Side-chain replacements in a minibinder against pyrimidine 5'-nucleotidase YjjG

The target was the pyrimidine 5'-nucleotidase YjjG from Actinomycetes.

Target sequence: MPIDAVLFDLDDTLLDHGGAAAAAITGAFPGGPAWLAARWTELVDESVDRYLSGELTWPDQRRYRITRLARELGLGEWDAARADAWFAAEYVPRYEAAWRAFPDVEPALAALAGRRLGVITNGYEPQQRGKLRRLGLAGALPYLLASSTAGAAKPAPEIFRTACAELGLPPERVAYVGDRLATDAVGATEAGLYGVWLDRPGSGGAADVPRITSLAELPDLLG

Starting binder sequence: VDISNARLVLRLKAGDYVVKVYENDDGDGAVALYDDDGNLPDVSDFVSSPDDLVDALKSILSNSDLSDDERDKAVDRMYAMLYGNI

This is the structural model for those sequences.
Amino acid sequence: MPIDAVLFDLDDTLLDHGGAAAAAITGAFPGGPAWLAARWTELVDESVDRYLSGELTWPDQRRYRITRLARELGLGEWDAARADAWFAAEYVPRYEAAWRAFPDVEPALAALAGRRLGVITNGYEPQQRGKLRRLGLAGALPYLLASSTAGAAKPAPEIFRTACAELGLPPERVAYVGDRLATDAVGATEAGLYGVWLDRPGSGGAADVPRITSLAELPDLLG
Amino acid sequence: VDISNARLVLRLKAGDYVVKVYENDDGDGAVALYDDDGNLPDVSDFVSSPDDLVDALKSILSNSDLSDDERDKAVDRMYAMLYGNI
């Protein structure tokens, strides 16, 4: 038996982050247009790119999302203070209230309970730990390493190898499962772990790593 | 403030300094600034929100010898680390 531990990504692997974001924006604008959630995703992607290029600070890229959306919805020109207040009062509480695990998570974790289970996640450790508590998964996933604590983010090999060292296991005995091919599956594989791509949309394509479309496939994959 | 029993939840570089955030049992965070020798020149009180953590970082960095650019970049990176999943 080659795999002694299974570590998971959190957002969009265990927790339906995309669904929570969609619920938050549609809940914040009830009766809004059908394009609302898709447009929000586009604005998030655009604003993050402008942050990474150095054009906008992090707070300004987040403000841009809603100030642009408000204009497109015909709600006028919002300043920074209104954007910040809206995130705090309307978006964040709805996003957090909409946290839920994907339906395949609890059965898969139960089927794997003979192995050590945990999380490697890019994010702020208290927030990510809070997600596990909110989902009732903290008991099933006792190990958590967040990039904020590690000082390195996926796909950098350091975060994966730190998790293996803390578990006291060689990387080849640790599986890592995540929904992002490059960041999760390839990153873990290049760090020496058994990387698995969770392709929930079924997008397919050629990959040099194991691919599943549901966590239900993990017990058979790992033997 | 006493961080000896708090757990490390964030680290980042600010010029030649390392910024760390520690969380206590109540869920409050404190910002600590370490120089390149690992000495602790400054640490904040515990605060209860991410915005207060950023304010604590700004206050601690204002007493450092970092350039304005280094301070602004560290503050911006702190925002990104605290809120990047939202």
């Amino acid at each position: 038996m080659p795999i002694d531990a299974v570590l998971f990504d959190l957002d969009d692997t265990l927790l339906d982050h995309g669904g929570a974001a969609a619920a938050a924006i549609t809940g914040a604008f009830p009766g809004g247009p059908a394009w609302l959630a898709a447009r929000w995703t586009e604005l998030v992607d655009e604003s993050v790119d402008r942050y990474l290029s150095g054009e906008l600070t992090w707070p300004d890229q987040r403000r841009y999302r809603i100030t642009r959306l408000a204009r497109e919805l015909g709600l006028g020109e919002w300043d920074a203070a209104r954007a910040d207040a809206w995130f705090a009062a309307e978006y964040v509480p709805r996003y957090e209230a909409a946290w839920r695990a994907f339906p395949d998570v609890e059965p898969a974790l139960a089927a794997l309970a003979g192995r050590r289970l945990g999380v490697i996640t890019n994010g702020y450790e208290p927030q990510q730990r809070g997600k596990l508590r909110r989902l009732g998964l903290a008991g099933a996933l006792p190990y958590l390493l967040a990039s904020s604590t590690a000082g390195a983010a996926k796909p950098a090999p350091e975060i994966f190898r730190t998790a293996c060292a803390e578990l006291g296991l060689p990387p080849e005995r640790v599986a890592y499962v995540g929904d992002r091919l490059a960041t999760d599956a390839v990153g873990a594989t290049e760090a020496g772990l058994y990387g698995v791509w969770l392709d929930r949309p079924g997008s397919g394509g050629a990959a040099d790593v194991p691919r599943i479309t549901s966590l239900a496939e993990l017990p058979d994959l790992l033997g | 403030v006493d961080i000896s029993n708090a757990r490390l939840v964030l680290r980042l570089k600010a010029g030649d300094y390392v910024v760390k955030v520690y969380e206590n049992d109540d869920g409050d965070g404190a910002v600590a600034l370490y120089d390149d020798d690992g000495n602790l020149p400054d640490v904040s009180d515990f605060v209860s929100s991410p915005d207060d953590l950023v304010d604590a970082l700004k206050s601690i960095l204002s007493n450092s010898d970092l350039s304005d650019d280094e301070r602004d970049k560290a503050v911006d990176r702190m925002y990104a680390m605290l809120y990047g999943n939202i």

All structures and outcomes described here were computed, and none was tested by experiment.

The first mutant was L10T/I86S. In the starting binder, which served as the baseline, Leu10 lay against target Tyr124 and Ser148. The C-terminal Ile86 touched target Tyr91, Val92, Tyr95 and Gln127, with a backbone hydrogen bond to target Arg65. The mutant scored far below the baseline. Thr10 reached only target Ser148, and Ser86 traded the isoleucine's contacts for a hydrogen bond to target Arg62. Small polar side chains probably covered these largely aromatic surfaces poorly, although the cost could not be divided between the replacements.

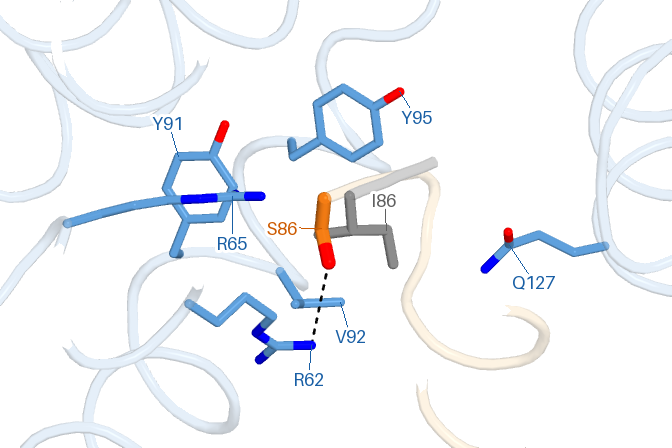
I86S near target Arg62, Arg65, Tyr91, Val92, Tyr95 and Gln127, with the old side chain in gray, the new one in orange and target residues in blue. In every panel, a dashed line is a polar contact in that particular model; the text follows the consensus of the predictions, so the two can differ.

R11I/G84M altered the binder's first strand and second helix. Arg11 had touched target Gly151 and hydrogen-bonded to the backbones of target Ser148 and Thr149, while Gly84 only grazed target Trp58. This pair came out ahead in the prediction and became the baseline. Ile11 kept just the backbone-to-backbone bond with target Ser148, but Met84 now rested against target Trp58, Asn122 and Gly123. Methionine plausibly filled space that glycine had left empty, though neither replacement was tested alone.

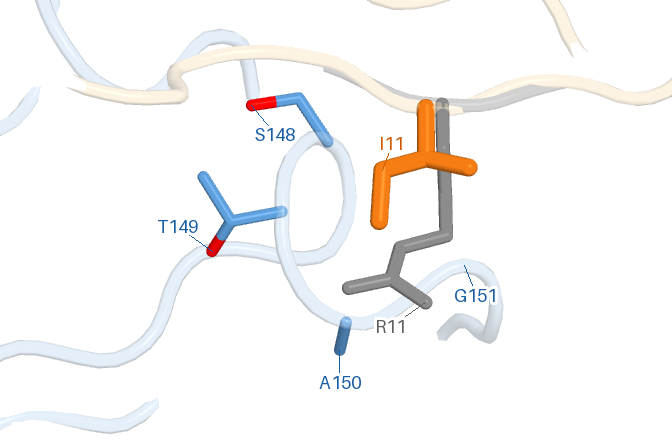
R11I beside target Ser148, Thr149, Ala150 and Gly151.

In P50Y/A80M, the proline of the binder's first helix had made no lasting target contact, and the alanine had touched target Tyr51 and Trp58. The combination was predicted to be advantageous and was carried forward as the new baseline. Tyr50 lay against target Tyr124 and hydrogen-bonded to target Gln127, while Met80 met the same rings as the alanine. The backbone of binder Leu82 also gained a bond to target Gln127, and that of binder Ile86 switched from target Arg65 to Arg62. Tyrosine's ring and hydroxyl seemed suited to this mixed aromatic and polar site, but the larger side chain at position 80 may have contributed too.

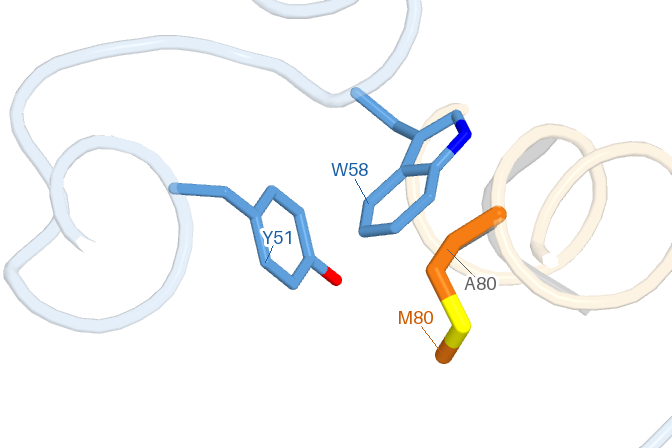
A80M next to target Tyr51 and Trp58.

The next mutant was L53Q/I86L. Binder Leu53 had only brushed target Tyr124, whereas Ile86 sat against target Val92, Tyr95 and Gln127. The mutant ranked far worse than the baseline. Neither new residue held a stable target contact, the binder shifted, and binder Tyr50 and Leu82 lost their bonds to target Gln127. Leucine's different branching may have fitted poorly, or polar glutamine may have unsettled the binder's first helix.

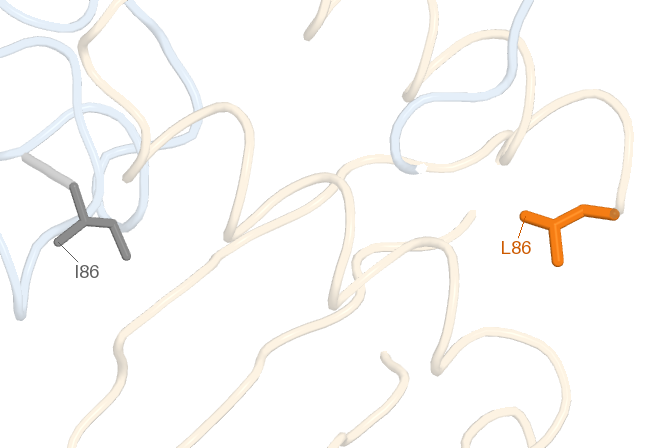
I86L, with the old binder laid onto the new pose and no target residue close enough to be drawn.

L10M/M81I exchanged hydrophobic residues that both touched target Ser148, with Leu10 also reaching target Tyr124. The replacements were predicted to be tolerated, with essentially no change in rank, and the baseline was retained. Met10 preserved the leucine's contacts, and Ile81 lay against target Tyr124 instead of Ser148. This patch apparently accepted nonpolar side chains of several shapes.

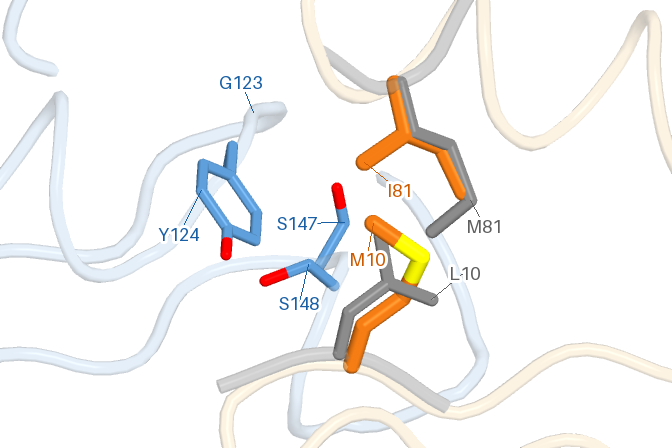
L10M and M81I around target Gly123, Tyr124, Ser147 and Ser148.

L10M/F46Y paired the same replacement of Leu10, the neighbor of target Tyr124 and Ser148, with one at a binder loop residue that had no persistent target contact. It scored about level with the baseline and was not kept. Met10 again matched the leucine's contacts, and Tyr46 stayed off the interface, so its added hydroxyl presumably found no partner on the target.

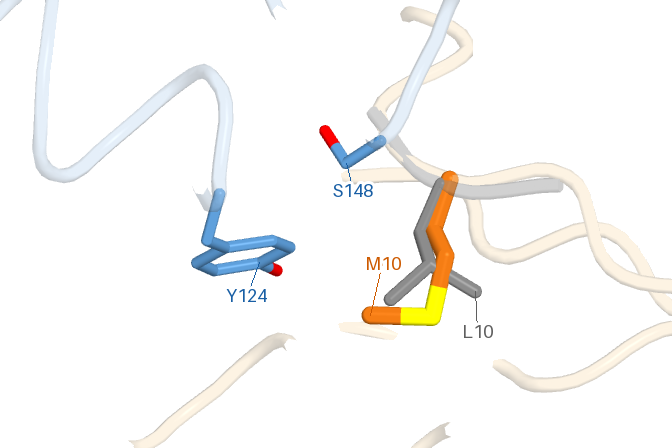
L10M beside target Tyr124 and Ser148.

L53I/M81V introduced β-branched residues where leucine had skimmed target Tyr124 and methionine had touched target Ser148. In the prediction it came out neither ahead nor behind, leaving the baseline in place. Ile53 remained marginal to the interface, and Val81 leaned on target Tyr124, as isoleucine had there. Position 81 evidently did not need methionine's length.

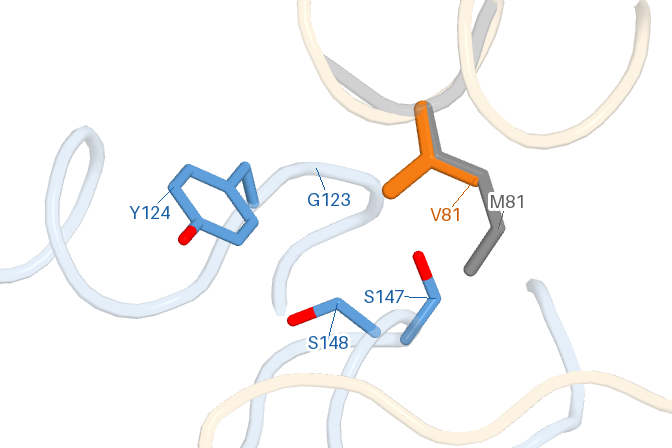
M81V near target Gly123, Tyr124, Ser147 and Ser148.

Y50W/Y83R replaced two binder tyrosines. Tyr50 had engaged target Tyr124 and Gln127, and Tyr83 had rested on target Arg62. This mutant fell far behind in the prediction. Trp50 still touched target Tyr124, but the hydrogen bonds from binder positions 50 and 82 to target Gln127 disappeared. Arg83 brought a positive charge close to target Arg62. Both the missing hydroxyl and the charge repulsion were plausible causes.

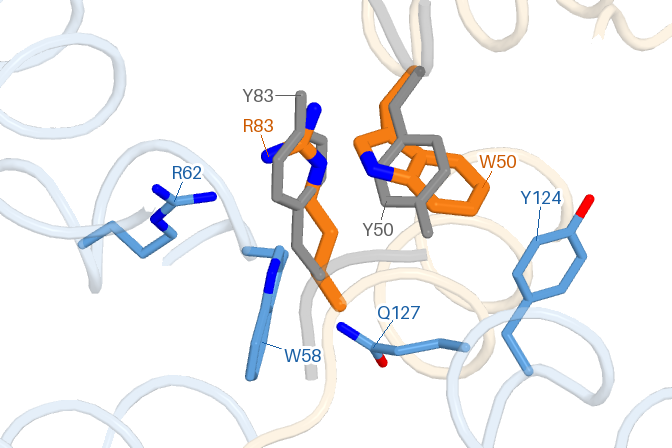
Y50W and Y83R with target Trp58, Arg62, Tyr124 and Gln127.

In V21P/I86V, the valine of the binder's second strand had scarcely reached target Tyr124, while the isoleucine lay against target Val92, Tyr95 and Gln127. The pair was predicted to be severely damaging. Pro21 made no lasting contact. Val86 touched target Tyr91 and Tyr95, and its backbone bonded to target Arg65 instead of Arg62. Proline lacks the amide hydrogen used in strand pairing, so a disturbed binder sheet was as credible an explanation as the shortened terminal side chain.

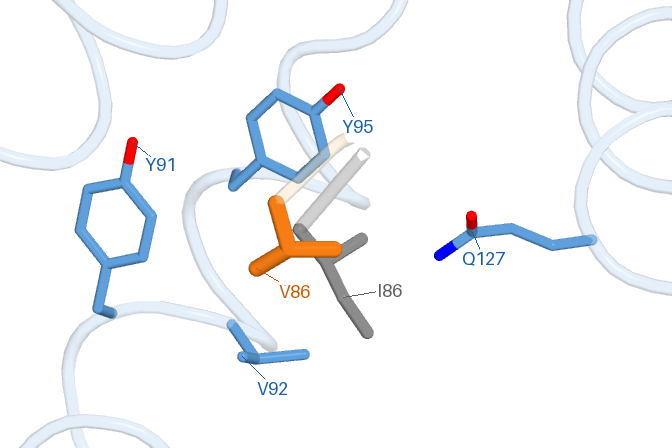
I86V near target Tyr91, Val92, Tyr95 and Gln127.

L53W/M84F placed aromatic rings at Leu53, on the fringe of target Tyr124, and at Met84, which spanned target Trp58, Asn122 and Gly123. It ranked much worse than the baseline. Trp53 made fuller contact with target Tyr124, but Phe84 kept only target Trp58, and binder Tyr50 lost its bond to target Gln127. Binder Leu10 and Glu23 also parted from target Ser148 and Pro126, respectively. The rigid rings may have been too bulky to let the surrounding residues settle.

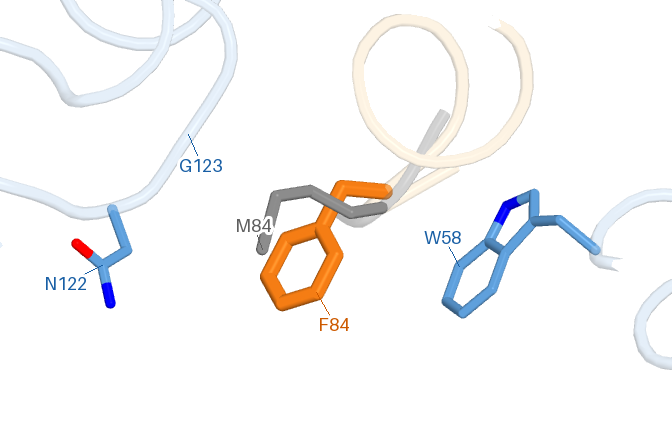
M84F beside target Trp58, Asn122 and Gly123.

L82V/I86S shortened two residues near the binder's C-terminus. Leu82 had touched target Tyr124 and bonded through its backbone to target Gln127, which Ile86 contacted along with target Val92 and Tyr95. The mutant scored below the baseline. Val82 retained target Tyr124, but Ser86 only grazed its surroundings, and binder positions 50 and 82 no longer bonded to target Gln127. As in the first mutant, serine seemed too small and polar for the terminal site, though valine may have shared the cost.

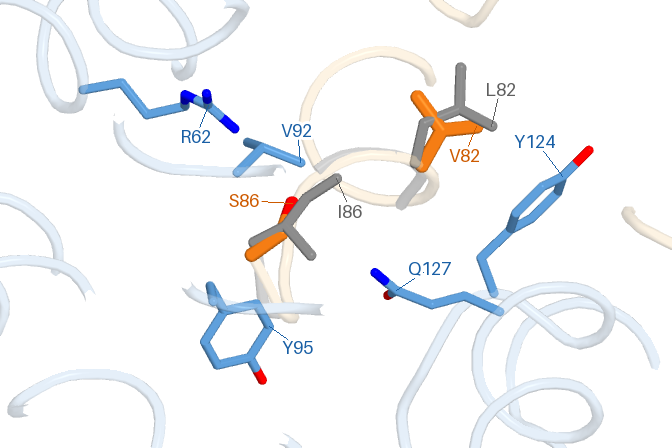
I86S and L82V with target Arg62, Val92, Tyr95, Tyr124 and Gln127.

Y50V/L82M changed a pair of binder residues that each touched target Tyr124 and hydrogen-bonded to target Gln127. The prediction put it behind the baseline. Val50 had no stable target contact, and Met82 kept the contact with target Tyr124 without the backbone bond. Together with the tryptophan variant, this suggested that position 50 benefited from both tyrosine's reach and its hydroxyl.

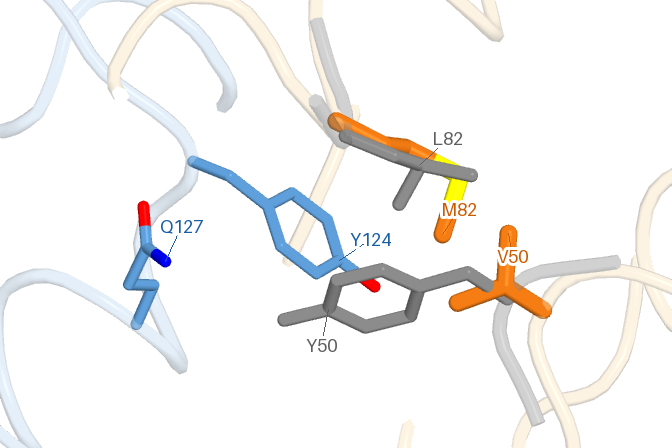
L82M and Y50V near target Tyr124 and Gln127.

L8Y/L53M involved two peripheral binder leucines, in faint contact with target Thr149 and Tyr124, respectively. Its rank was essentially unchanged, and the baseline stood. Tyr8 lay against target Thr149 and hydrogen-bonded to its backbone, while Met53 stayed marginal. Binder Ile86, however, lost touch with target Val92 and Gln127, which may have offset any benefit.

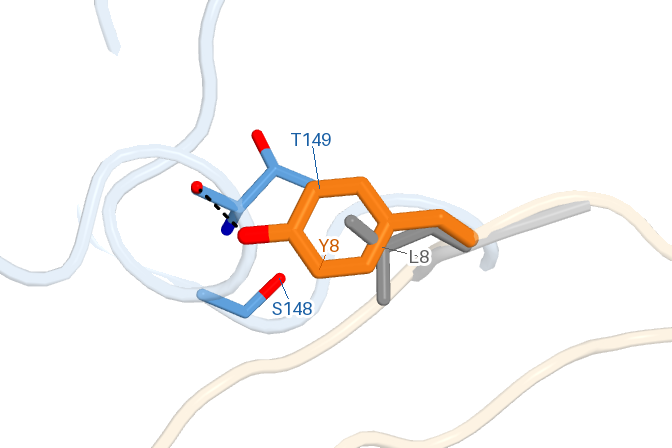
L8Y beside target Ser148 and Thr149.

In L10F/E23Q, the leucine had rested on target Tyr124 and Ser148, and the glutamate on target Pro126. These replacements were predicted to be tolerated but brought no gain, so they were not adopted. Phe10 and Gln23 both preserved their predecessors' contacts. Position 10 appeared to have room for a ring, and the contact at position 23 did not seem to require a charge.

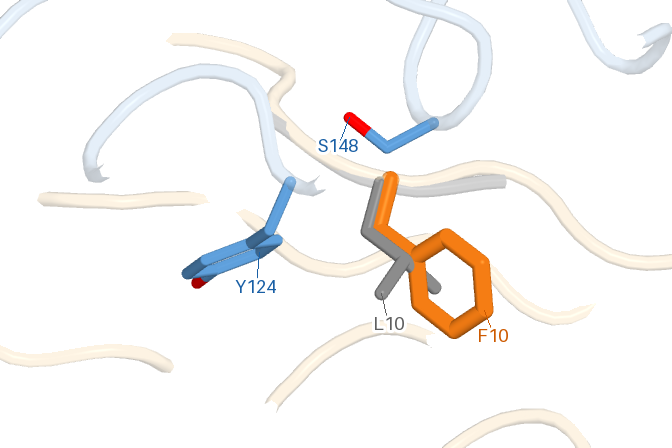
L10F next to target Tyr124 and Ser148.

V9L/M80V enlarged one binder side chain and shortened another. Val9 had touched target Tyr124 and Pro126, with a backbone bond to target Ser148, and Met80 had lain against target Tyr51 and Trp58. The mutant ranked worse than the baseline. Both new residues kept the same partners, although binder Glu23 lost target Pro126 and binder Ile86 lost target Val92. The contacts offered no clear explanation.

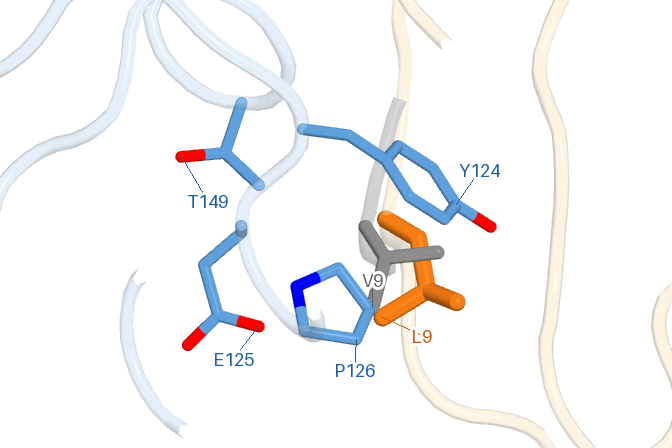
V9L near target Tyr124, Glu125, Pro126 and Thr149.

D76L/Y83M altered the binder's second helix, where Asp76 had touched target Thr57 and hydrogen-bonded to the backbone of target Trp58, and Tyr83 had met target Arg62. It scored far below the baseline. Leu76 only brushed target Trp58, Met83 lay against that tryptophan instead of target Arg62, and binder Ile86 lost its backbone bond to the arginine. Aspartate may have capped the start of the target helix, which leucine could not do, and the loss of the tyrosine ring may also have mattered.

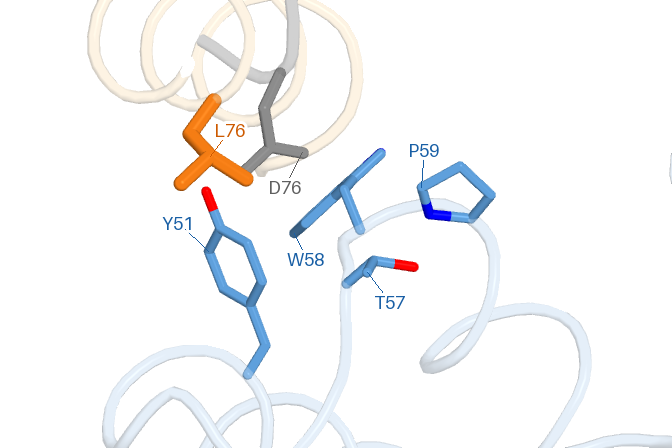
D76L with target Tyr51, Thr57, Trp58 and Pro59.

The best design was therefore R11I/P50Y/A80M/G84M. It ranked far better than the starting binder, and its interface was predicted with confidence.

Final binder sequence: VDISNARLVLILKAGDYVVKVYENDDGDGAVALYDDDGNLPDVSDFVSSYDDLVDALKSILSNSDLSDDERDKAVDRMYMMLYMNI

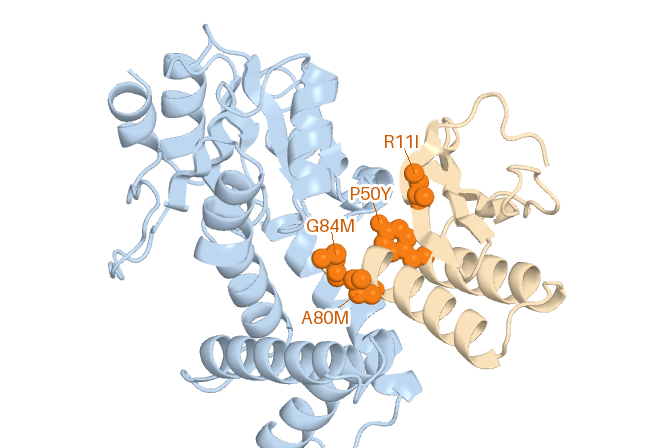
The whole final complex, with the target in pale blue, the binder in pale orange and the side chains that differ from the start as orange spheres.

Because replacements came in pairs, the preferences of single positions remained inferences. The predictions favored nonpolar cover of target Tyr124 by binder Val9, Leu10 and Leu82, together with backbone bonds from positions 9 and 11 to target Ser148. Binder Arg7 formed a salt bridge with target Glu125 but was never varied. Tyrosine was preferred at binder position 50, and every mutant that lost its bond to target Gln127 ranked worse.

Around target Trp58, the predictions favored binder Asp76 as a hydrogen-bond acceptor, with Tyr79 and flexible methionines at positions 80 and 84 providing packing. They also favored keeping binder Tyr83 against target Arg62, and binder Ile86 against target Val92 and Tyr95. Binder positions 10, 53 and 81 tolerated several hydrophobic residues. The features to avoid, as judged from the lower-ranked mutants, were small polar residues at positions 10 and 86, even conservative replacements of Ile86, a positive charge facing target Arg62, proline in the second strand, glutamine at position 53, and bulky rings at positions 53 and 84 together.